Engineer: How does a nanobody grip a surface where greasy side chains lie among acids and bases? It has to cover the former without leaving the latter buried and unpaired. The target is a PaaI family thioesterase from Dadabacteria bacterium.

Target sequence: MIKEVENVLSGFPGYNCFACGPHNEHGLRLKFFHDQETDEVFTTISTEEHFCGWPGIVHGGVQCALVDEVSFWAMFNETRKIAFTAKIEIAYMKKVPSGTILDVRAKIREIRGRRVEVDSVIRDEDGAELVSAAVTYVFPRKETLRQILGPELLSEEFLQYVRD

Starting nanobody: EVQLVESGGGLVQAGGSLRLSCAASGRISIVFNLGWFRQAPGKERTFVARISTRKGKTYYADSVKGRFTISRDNAKNTVYLQMNSLKPEDTAIYYCAAFLNPTSTTNAAYWGQGTQVTVSS

Here is the predicted structure of the unmutated complex.
Amino acid sequence: MIKEVENVLSGFPGYNCFACGPHNEHGLRLKFFHDQETDEVFTTISTEEHFCGWPGIVHGGVQCALVDEVSFWAMFNETRKIAFTAKIEIAYMKKVPSGTILDVRAKIREIRGRRVEVDSVIRDEDGAELVSAAVTYVFPRKETLRQILGPELLSEEFLQYVRD
Amino acid sequence: EVQLVESGGGLVQAGGSLRLSCAASGRISIVFNLGWFRQAPGKERTFVARISTRKGKTYYADSVKGRFTISRDNAKNTVYLQMNSLKPEDTAIYYCAAFLNPTSTTNAAYWGQGTQVTVSS
Repeated sequence: MIKEVENVLSGFPGYNCFACGPHNEHGLRLKFFHDQETDEVFTTISTEEHFCGWPGIVHGGVQCALVDEVSFWAMFNETRKIAFTAKIEIAYMKKVPSGTILDVRAKIREIRGRRVEVDSVIRDEDGAELVSAAVTYVFPRKETLRQILGPELLSEEFLQYVRD
Repeated sequence: EVQLVESGGGLVQAGGSLRLSCAASGRISIVFNLGWFRQAPGKERTFVARISTRKGKTYYADSVKGRFTISRDNAKNTVYLQMNSLKPEDTAIYYCAAFLNPTSTTNAAYWGQGTQVTVSS
């Protein structure tokens, strides 16, 4: 069964993520789905030419944002807790031409203490692996989060997504 | 939510032809492939054909390649399966399926109710 992963964070003040923000006019506005049989979270996108690095080729930083975002939602779909990206290890195996329809997906490899390891891949329509990544997330302590995000985001509604 | 409605099934003699239709409606913007699966009595559902909703690339199971043609009417959000040179082993319930990703997969997100195709010898 495929179920949409709800972006419960999109309603918080100041939320305007360029990858998944539904109201970011300049962003990717990604929507995520969970495949319950494979336990993967995925999104599908074809990027416009203005996201290129070299002419006609999607910028490597945009590819990195895709693997980070799908990995975050794979982690969040399981844990229901926010986390910060601590490390991204990414391999660019084949070029990604602008306009390529991309299957971007991730699966949790391990949850250990305050860290979550997530594996992700970008494939083209033929199933060829274009990009692979391993992403490490860390659950921030509440005090650290308060210092970074400020008091407006520490509402009772937001704190339900903060790990003790 | 995506709704899929199949039509065009029926009884046909071996060597004959049928054309199946699948009308898609609802949240069509998230659908990246439309396709057909079939399930013979007592057997598992198997892939038949699919077509990309973006670029129109087609894919076929080996058992139907050269005999079946999948096509799409973008204006009507309708997918067709032209089935020629039908054989008794093509007898099955044919299901329309919608996929939220561009690659071949066994995990369709949405299914139609199916239409019966019976090929008599």

Analyst: Every structure and change in binding here is predicted, not measured. Numbering runs sequentially along each chain, without an antibody scheme. Each trial is compared with the parent sequence, the best design up to that point.

Engineer: A colleague thinks Y59W, in CDR2, weakens binding. Is that so?

Analyst: No, predicted binding is stronger. Binder Tyr59 only grazes target Glu125 and Asp126, whereas tryptophan rests against Glu125. The larger ring probably reaches that loop more easily. Y59W joins the parent sequence.

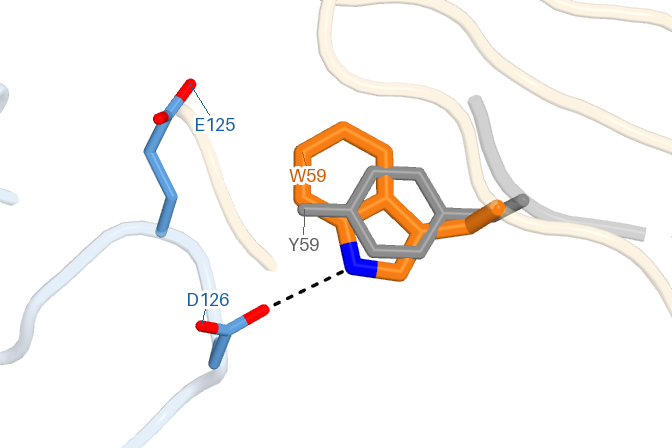
Y59W beside target Glu125 and Asp126, with the old side chain gray, the new one orange and target residues blue. Only one of the repeated predictions is pictured each time, with dashes for its possible hydrogen bonds; the text counts only contacts that most of the models share.

Engineer: Would F32W, in CDR1, help or hurt?

Analyst: It is predicted to help. Phenylalanine lies against target Thr44 and Ile101; tryptophan keeps both and adds Ile45. A broader ring plausibly covers more of this largely nonpolar patch. F32W is carried forward too.

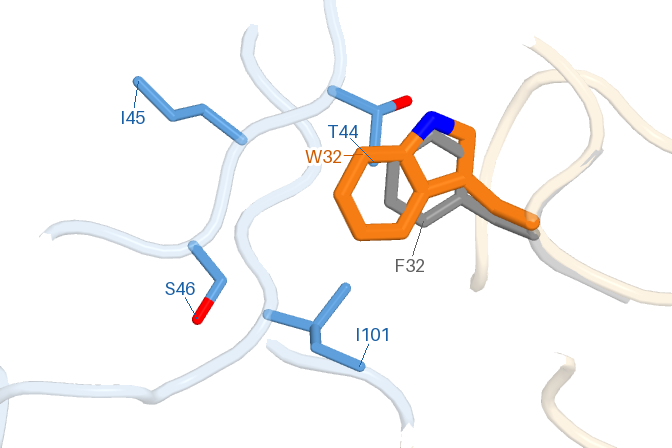
F32W with target Thr44, Ile45, Ser46 and Ile101.

Engineer: Does N101S, in CDR3, make the binder hold more tightly?

Analyst: No, computed binding is essentially unchanged. Like asparagine, serine touches target Phe42 and hydrogen-bonds to target Asp103. It adds a bond to target Arg105, but binder Thr103 loses contact with target Glu125, so the changes may cancel. The parent sequence stays.

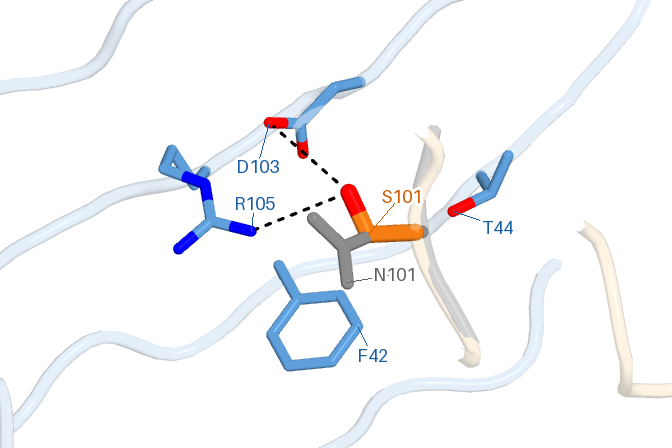
N101S with target Phe42, Thr44, Asp103 and Arg105.

Engineer: What happens to affinity with S52E, in CDR2?

Analyst: Predicted affinity falls sharply. Binder Ser52 hydrogen-bonds to target Glu125, while the variant cannot be placed reliably on the target. Glutamate is longer and would bring negative charge toward an acid, so crowding and repulsion are both plausible.

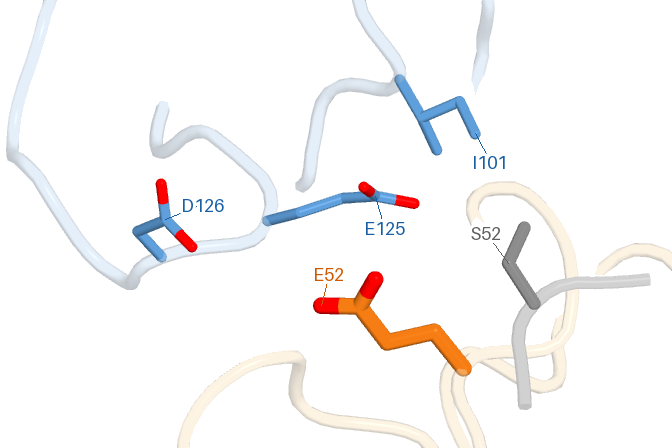
S52E with target Ile101, Glu125 and Asp126.

Engineer: Rate K55I, also in CDR2: helps, hurts or neutral?

Analyst: It hurts badly in the prediction. Binder Lys55 lies along target Ile101 and hydrogen-bonds to the backbone of target Gly99. With isoleucine, no trustworthy arrangement emerges. Lysine offers both a greasy stem and a donor tip, and isoleucine's lack of that tip may be the problem.

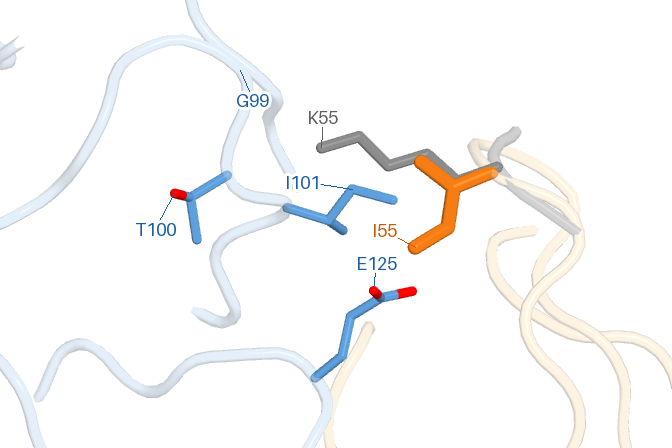
K55I, overlaid on the earlier design's pose, with target Gly99, Thr100, Ile101 and Glu125.

Engineer: Is my colleague right that W32N binds more poorly than the parent sequence?

Analyst: Yes, far more poorly, as modelled. Asparagine keeps target Thr44 but gives up Ile45 and Ile101. Binder Asn107 gains contact with target Glu37, while binder Pro102 leaves target Glu125. The order of tryptophan, phenylalanine, then asparagine suggests this patch rewards broad nonpolar coverage.

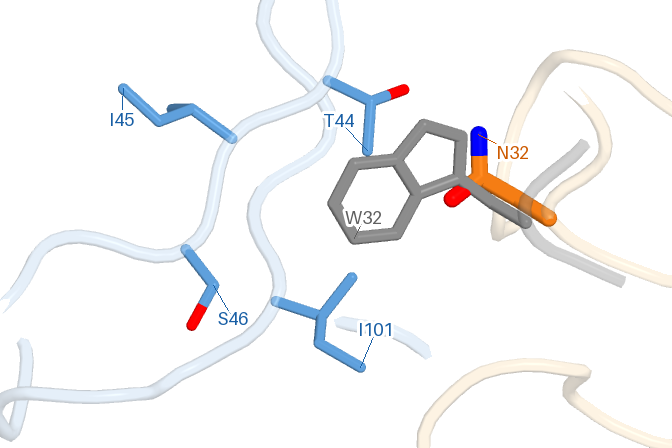
W32N with target Thr44, Ile45, Ser46 and Ile101.

Engineer: Would W32T, W59R and L100Y together help or hurt?

Analyst: They are predicted to hurt greatly, leaving no dependable model of the complex. In the parent sequence, Trp32 covers its patch, and Trp59 meets target Glu125 and hydrogen-bonds to Asp126. Binder Leu100, in CDR3, nestles against target Phe33 and Phe42, its backbone bonded to Thr44. Shrinking residue 32 is suspect, but no single mutation can be blamed.

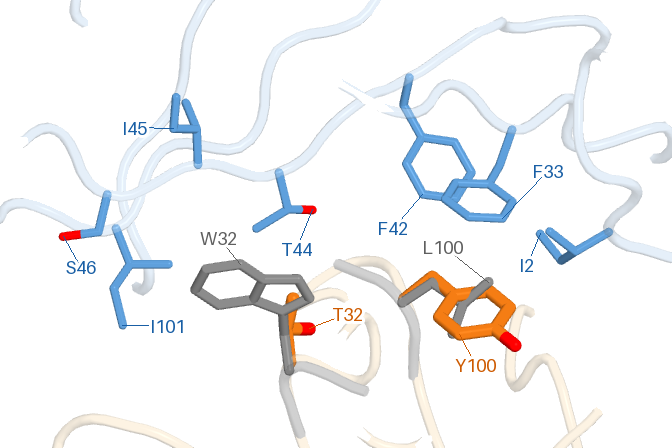
L100Y and W32T, overlaid on the earlier design's pose, with target Phe33, Phe42, Thr44 and Ile101.

Engineer: Does the CDR3 variant A109Y bind more tightly?

Analyst: No, predicted binding is much weaker. Both side chains contact target Ile2, so the ring finds no new partner. Meanwhile, hydrogen bonds disappear between binder Ser52 and target Glu125, and between binder Asn101 and target Asp103. The bulk may nudge the binder out of alignment.

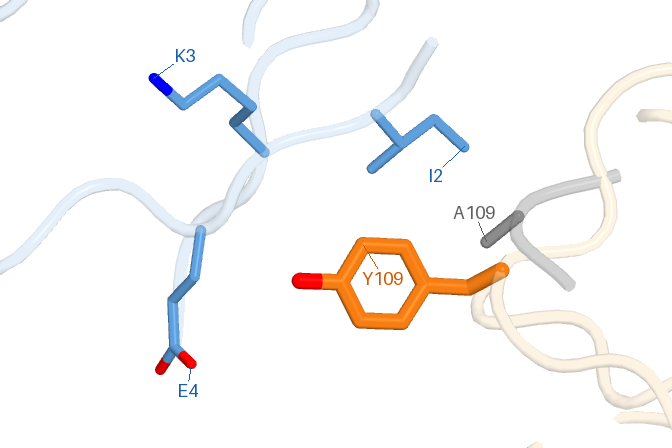
A109Y with target Ile2, Lys3 and Glu4.

Engineer: What does L100I do to affinity?

Analyst: Computed affinity falls. Isoleucine retains leucine's contacts and even reaches target Ile2, but binder Ala109 loses that same residue. Binder Asn101 and Asn107 also lose their hydrogen bonds to target Asp103 and Asp35, respectively. Branching closer to the backbone may distort CDR3.

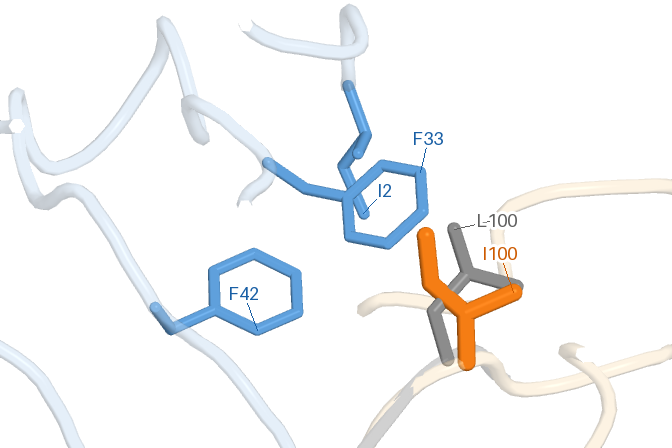
L100I with target Ile2, Phe33 and Phe42.

Engineer: How do you rate I30E, R54L and A109G together?

Analyst: They hurt substantially, by prediction. In CDR1, residue 30 trades contact with target Phe33 for a salt bridge to Lys31, uncomfortably near target Glu4. Binder Leu54 touches target Ile101 as arginine does, but binder Gly109 scarcely reaches target Ile2. Binder Asn101's bond to target Asp103 goes too. Lost nonpolar contact is a possible cause, though the effects cannot be separated.

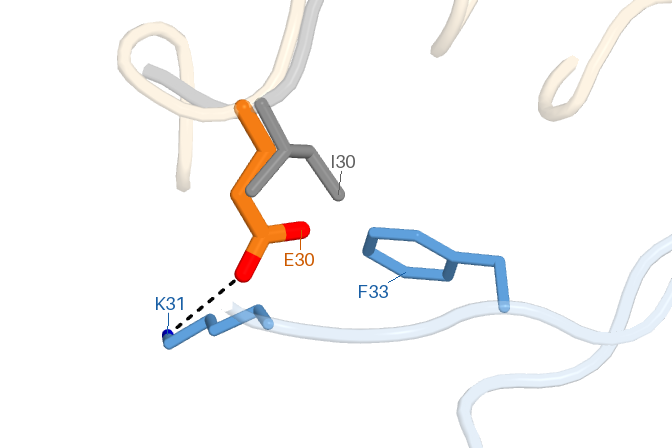
I30E with target Lys31 and Phe33.

Engineer: My colleague expects S29D, N101S and T103L together to weaken binding. Do you agree?

Analyst: No, predicted binding strengthens. Binder Ser29 has no stable partner, whereas aspartate forms a salt bridge with target Lys31. Binder Ser101 preserves asparagine's contacts. Binder Thr103 hydrogen-bonds to target Asp103 and touches Glu125 and Gly127; leucine instead leans against target Asp103 and Arg123, presumably on their carbon stems.

Elsewhere, binder Thr106 gains target Phe42 and a hydrogen bond to Arg105, and binder Asn107 switches its bond from target Asp35 to Glu37. Binder Ser52 and Trp59 lose their bonds to the target's acidic loop. N101S alone is neutral in the earlier trial, but the credit here belongs to the set. All three enter the parent sequence.

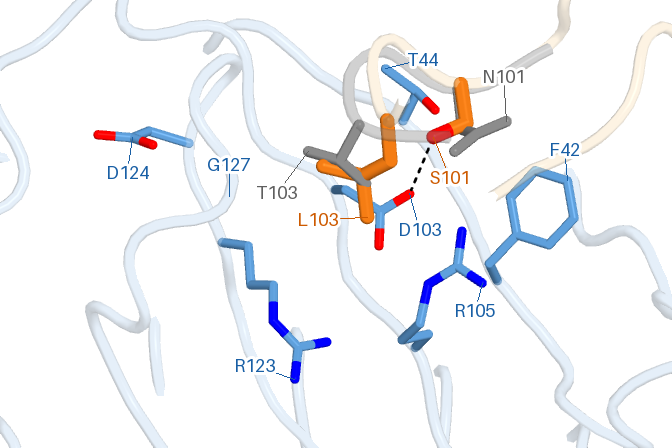
T103L and N101S with target Phe42, Asp103, Arg105 and Arg123.

Engineer: Would D29G, S101G and P102V help or hurt?

Analyst: They hurt considerably in the model. The glycines forfeit the salt bridge to target Lys31 and the hydrogen bond to target Asp103. Valine keeps proline's contacts with target Ile101 and Glu125 and adds Asp103. Smaller shifts go both ways, including binder Trp32 leaving target Ser46. Lost polar pairs and a floppier CDR3 could both contribute.

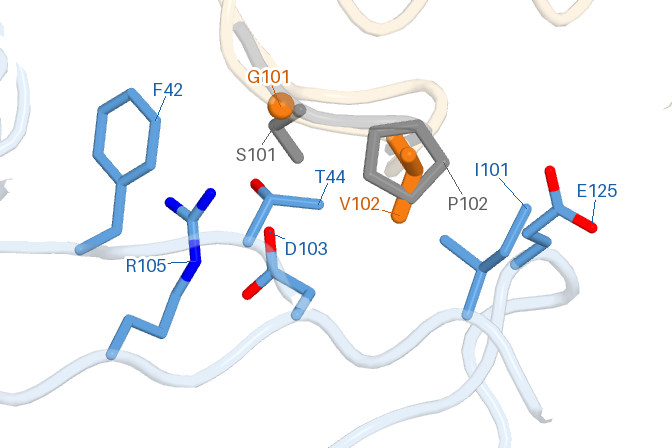
P102V and S101G with target Phe42, Ile101, Asp103 and Glu125.

Engineer: Does L103P tighten binding?

Analyst: No, it is expected to be far weaker. Proline abandons target Asp103 and Arg123, merely brushing Glu125, and the binder shifts. Binder Ser52 regains its hydrogen bond, but Ser101 loses its own, and binder Thr106 leaves target Phe42. A second consecutive proline probably forces an unsuitable loop shape.

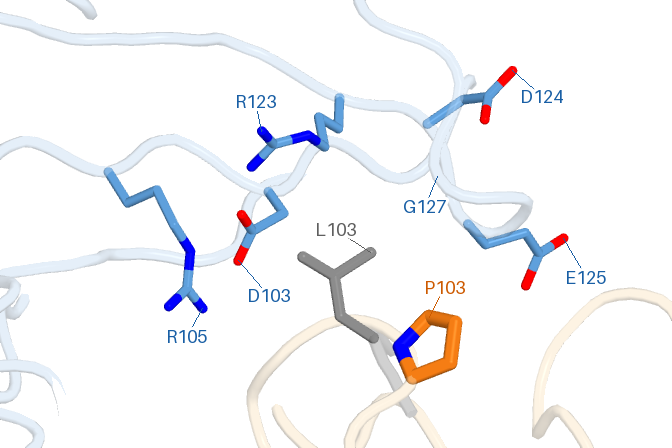
L103P with target Asp103, Arg123 and Glu125.

Engineer: What happens to affinity when S52W is introduced?

Analyst: Predicted affinity drops steeply. Serine now only skims target Ile101 and Glu125. Tryptophan presses against both, but binder Arg54 loses its hold on Ile101. Since glutamate also fares badly here, the position seems to need a small side chain.

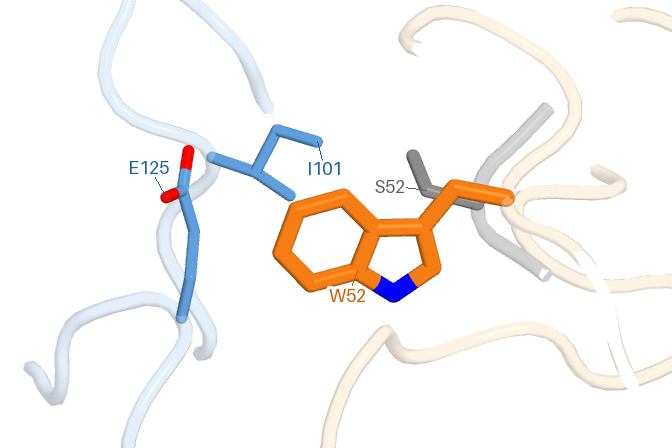
S52W with target Ile101 and Glu125.

Engineer: Rate the combination R27D, I30F and P102Y.

Analyst: It hurts heavily, as computed. In CDR1, Arg27 pairs with target Glu4 while near target Lys31; aspartate reverses the attraction and repulsion. Binder Asp29 loses its bridge to Lys31, perhaps through competition. Residue 30 moves from target Phe33 to Lys31, while binder Tyr102 keeps proline's partners. Binder Arg54 leaves target Ile101, and binder Lys55 swaps target Gly99 for a salt bridge to Glu125. No individual mutation is isolated.

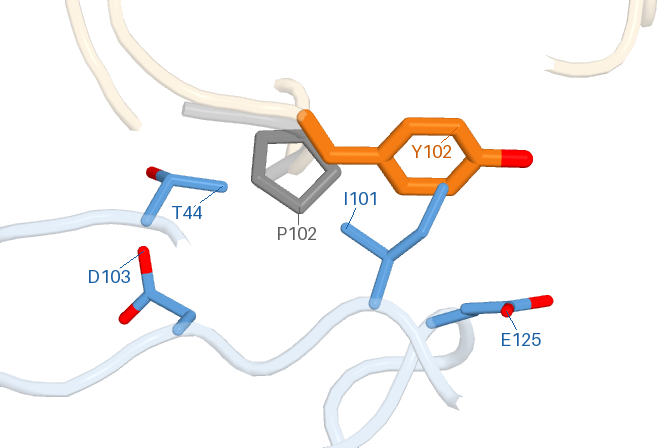
P102Y with target Thr44, Ile101, Asp103 and Glu125.

Engineer: Is L103W a poorer binder, as my colleague suspects?

Analyst: Yes, much poorer in the prediction. Unlike leucine, tryptophan finds no lasting contact with the target. Binder Thr106 loses target Phe42 and Arg105, although binder Asn107 recovers its bond to target Asp35. The ring may be too large for leucine's place.

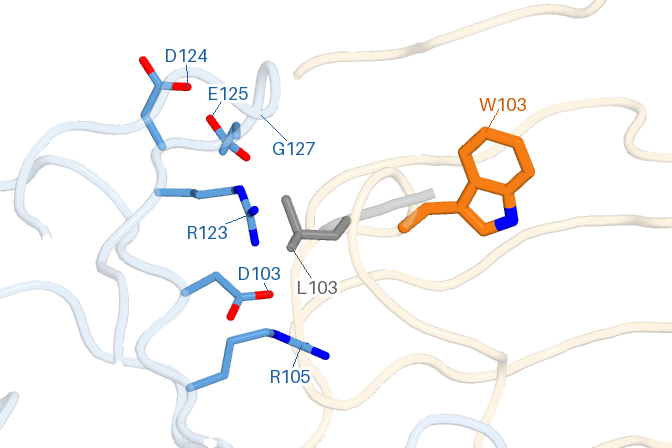
L103W with target Asp103, Arg105 and Arg123.

Engineer: Would R54F, in CDR2, help or hurt?

Analyst: It is predicted to hurt. Phenylalanine keeps arginine's contact with target Ile101 and adds Ser46, while binder Pro102 gains target Thr44. These contacts do not explain the decline, though losing a positive charge near an acidic surface might.

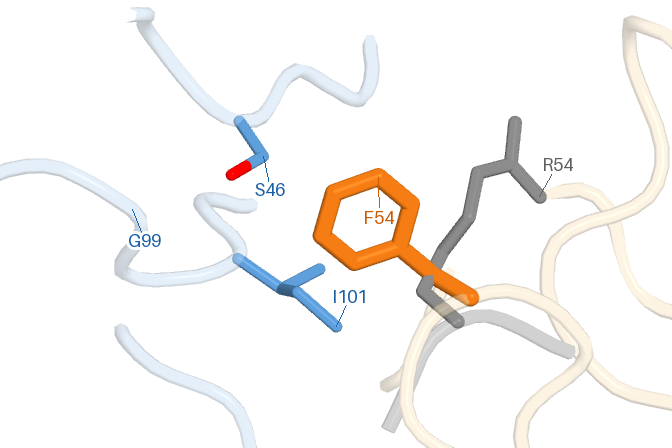
R54F with target Ser46, Gly99 and Ile101.

Engineer: Which design comes out best overall?

Analyst: The one carrying S29D, F32W, Y59W, N101S and T103L. Its interface is modelled with confidence, and its predicted binding is far better than the starting nanobody's.

Final sequence: EVQLVESGGGLVQAGGSLRLSCAASGRIDIVWNLGWFRQAPGKERTFVARISTRKGKTWYADSVKGRFTISRDNAKNTVYLQMNSLKPEDTAIYYCAAFLSPLSTTNAAYWGQGTQVTVSS

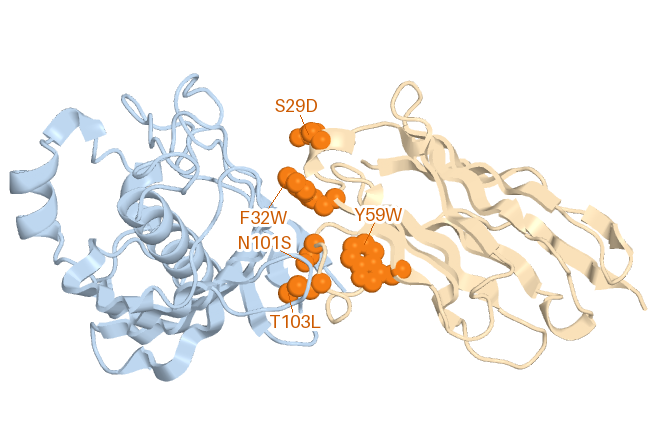
The final complex, with the target pale blue, the binder pale orange and side chains that differ from the start as orange spheres.

Engineer: What does this target want from a binder?

Analyst: The predictions favor nonpolar side chains of the right shape: binder Trp32 over target Thr44, Ile45, Ser46 and Ile101, and binder Leu100 against target Phe33 and Phe42. Leucine suits binder position 103 better than proline or tryptophan. Tryptophan beats tyrosine at 59, although its contacts fade in the final model.

Around these, the favored design pairs binder Lys55 with target Gly99's backbone and places a small hydrogen-bond donor at 101 for target Asp103. Binder Arg27, Asp29 and Lys57 complement target Glu4, Lys31 and Asp126, respectively, though none is tested alone.

The predictions argue against bulk at binder positions 52 and 109, an acid facing target Glu125, a small polar residue at 32, and replacing Arg54 or Lys55 with purely hydrophobic side chains. They also disfavor several mutations that add a local contact while disturbing others, so judge each change across the whole interface.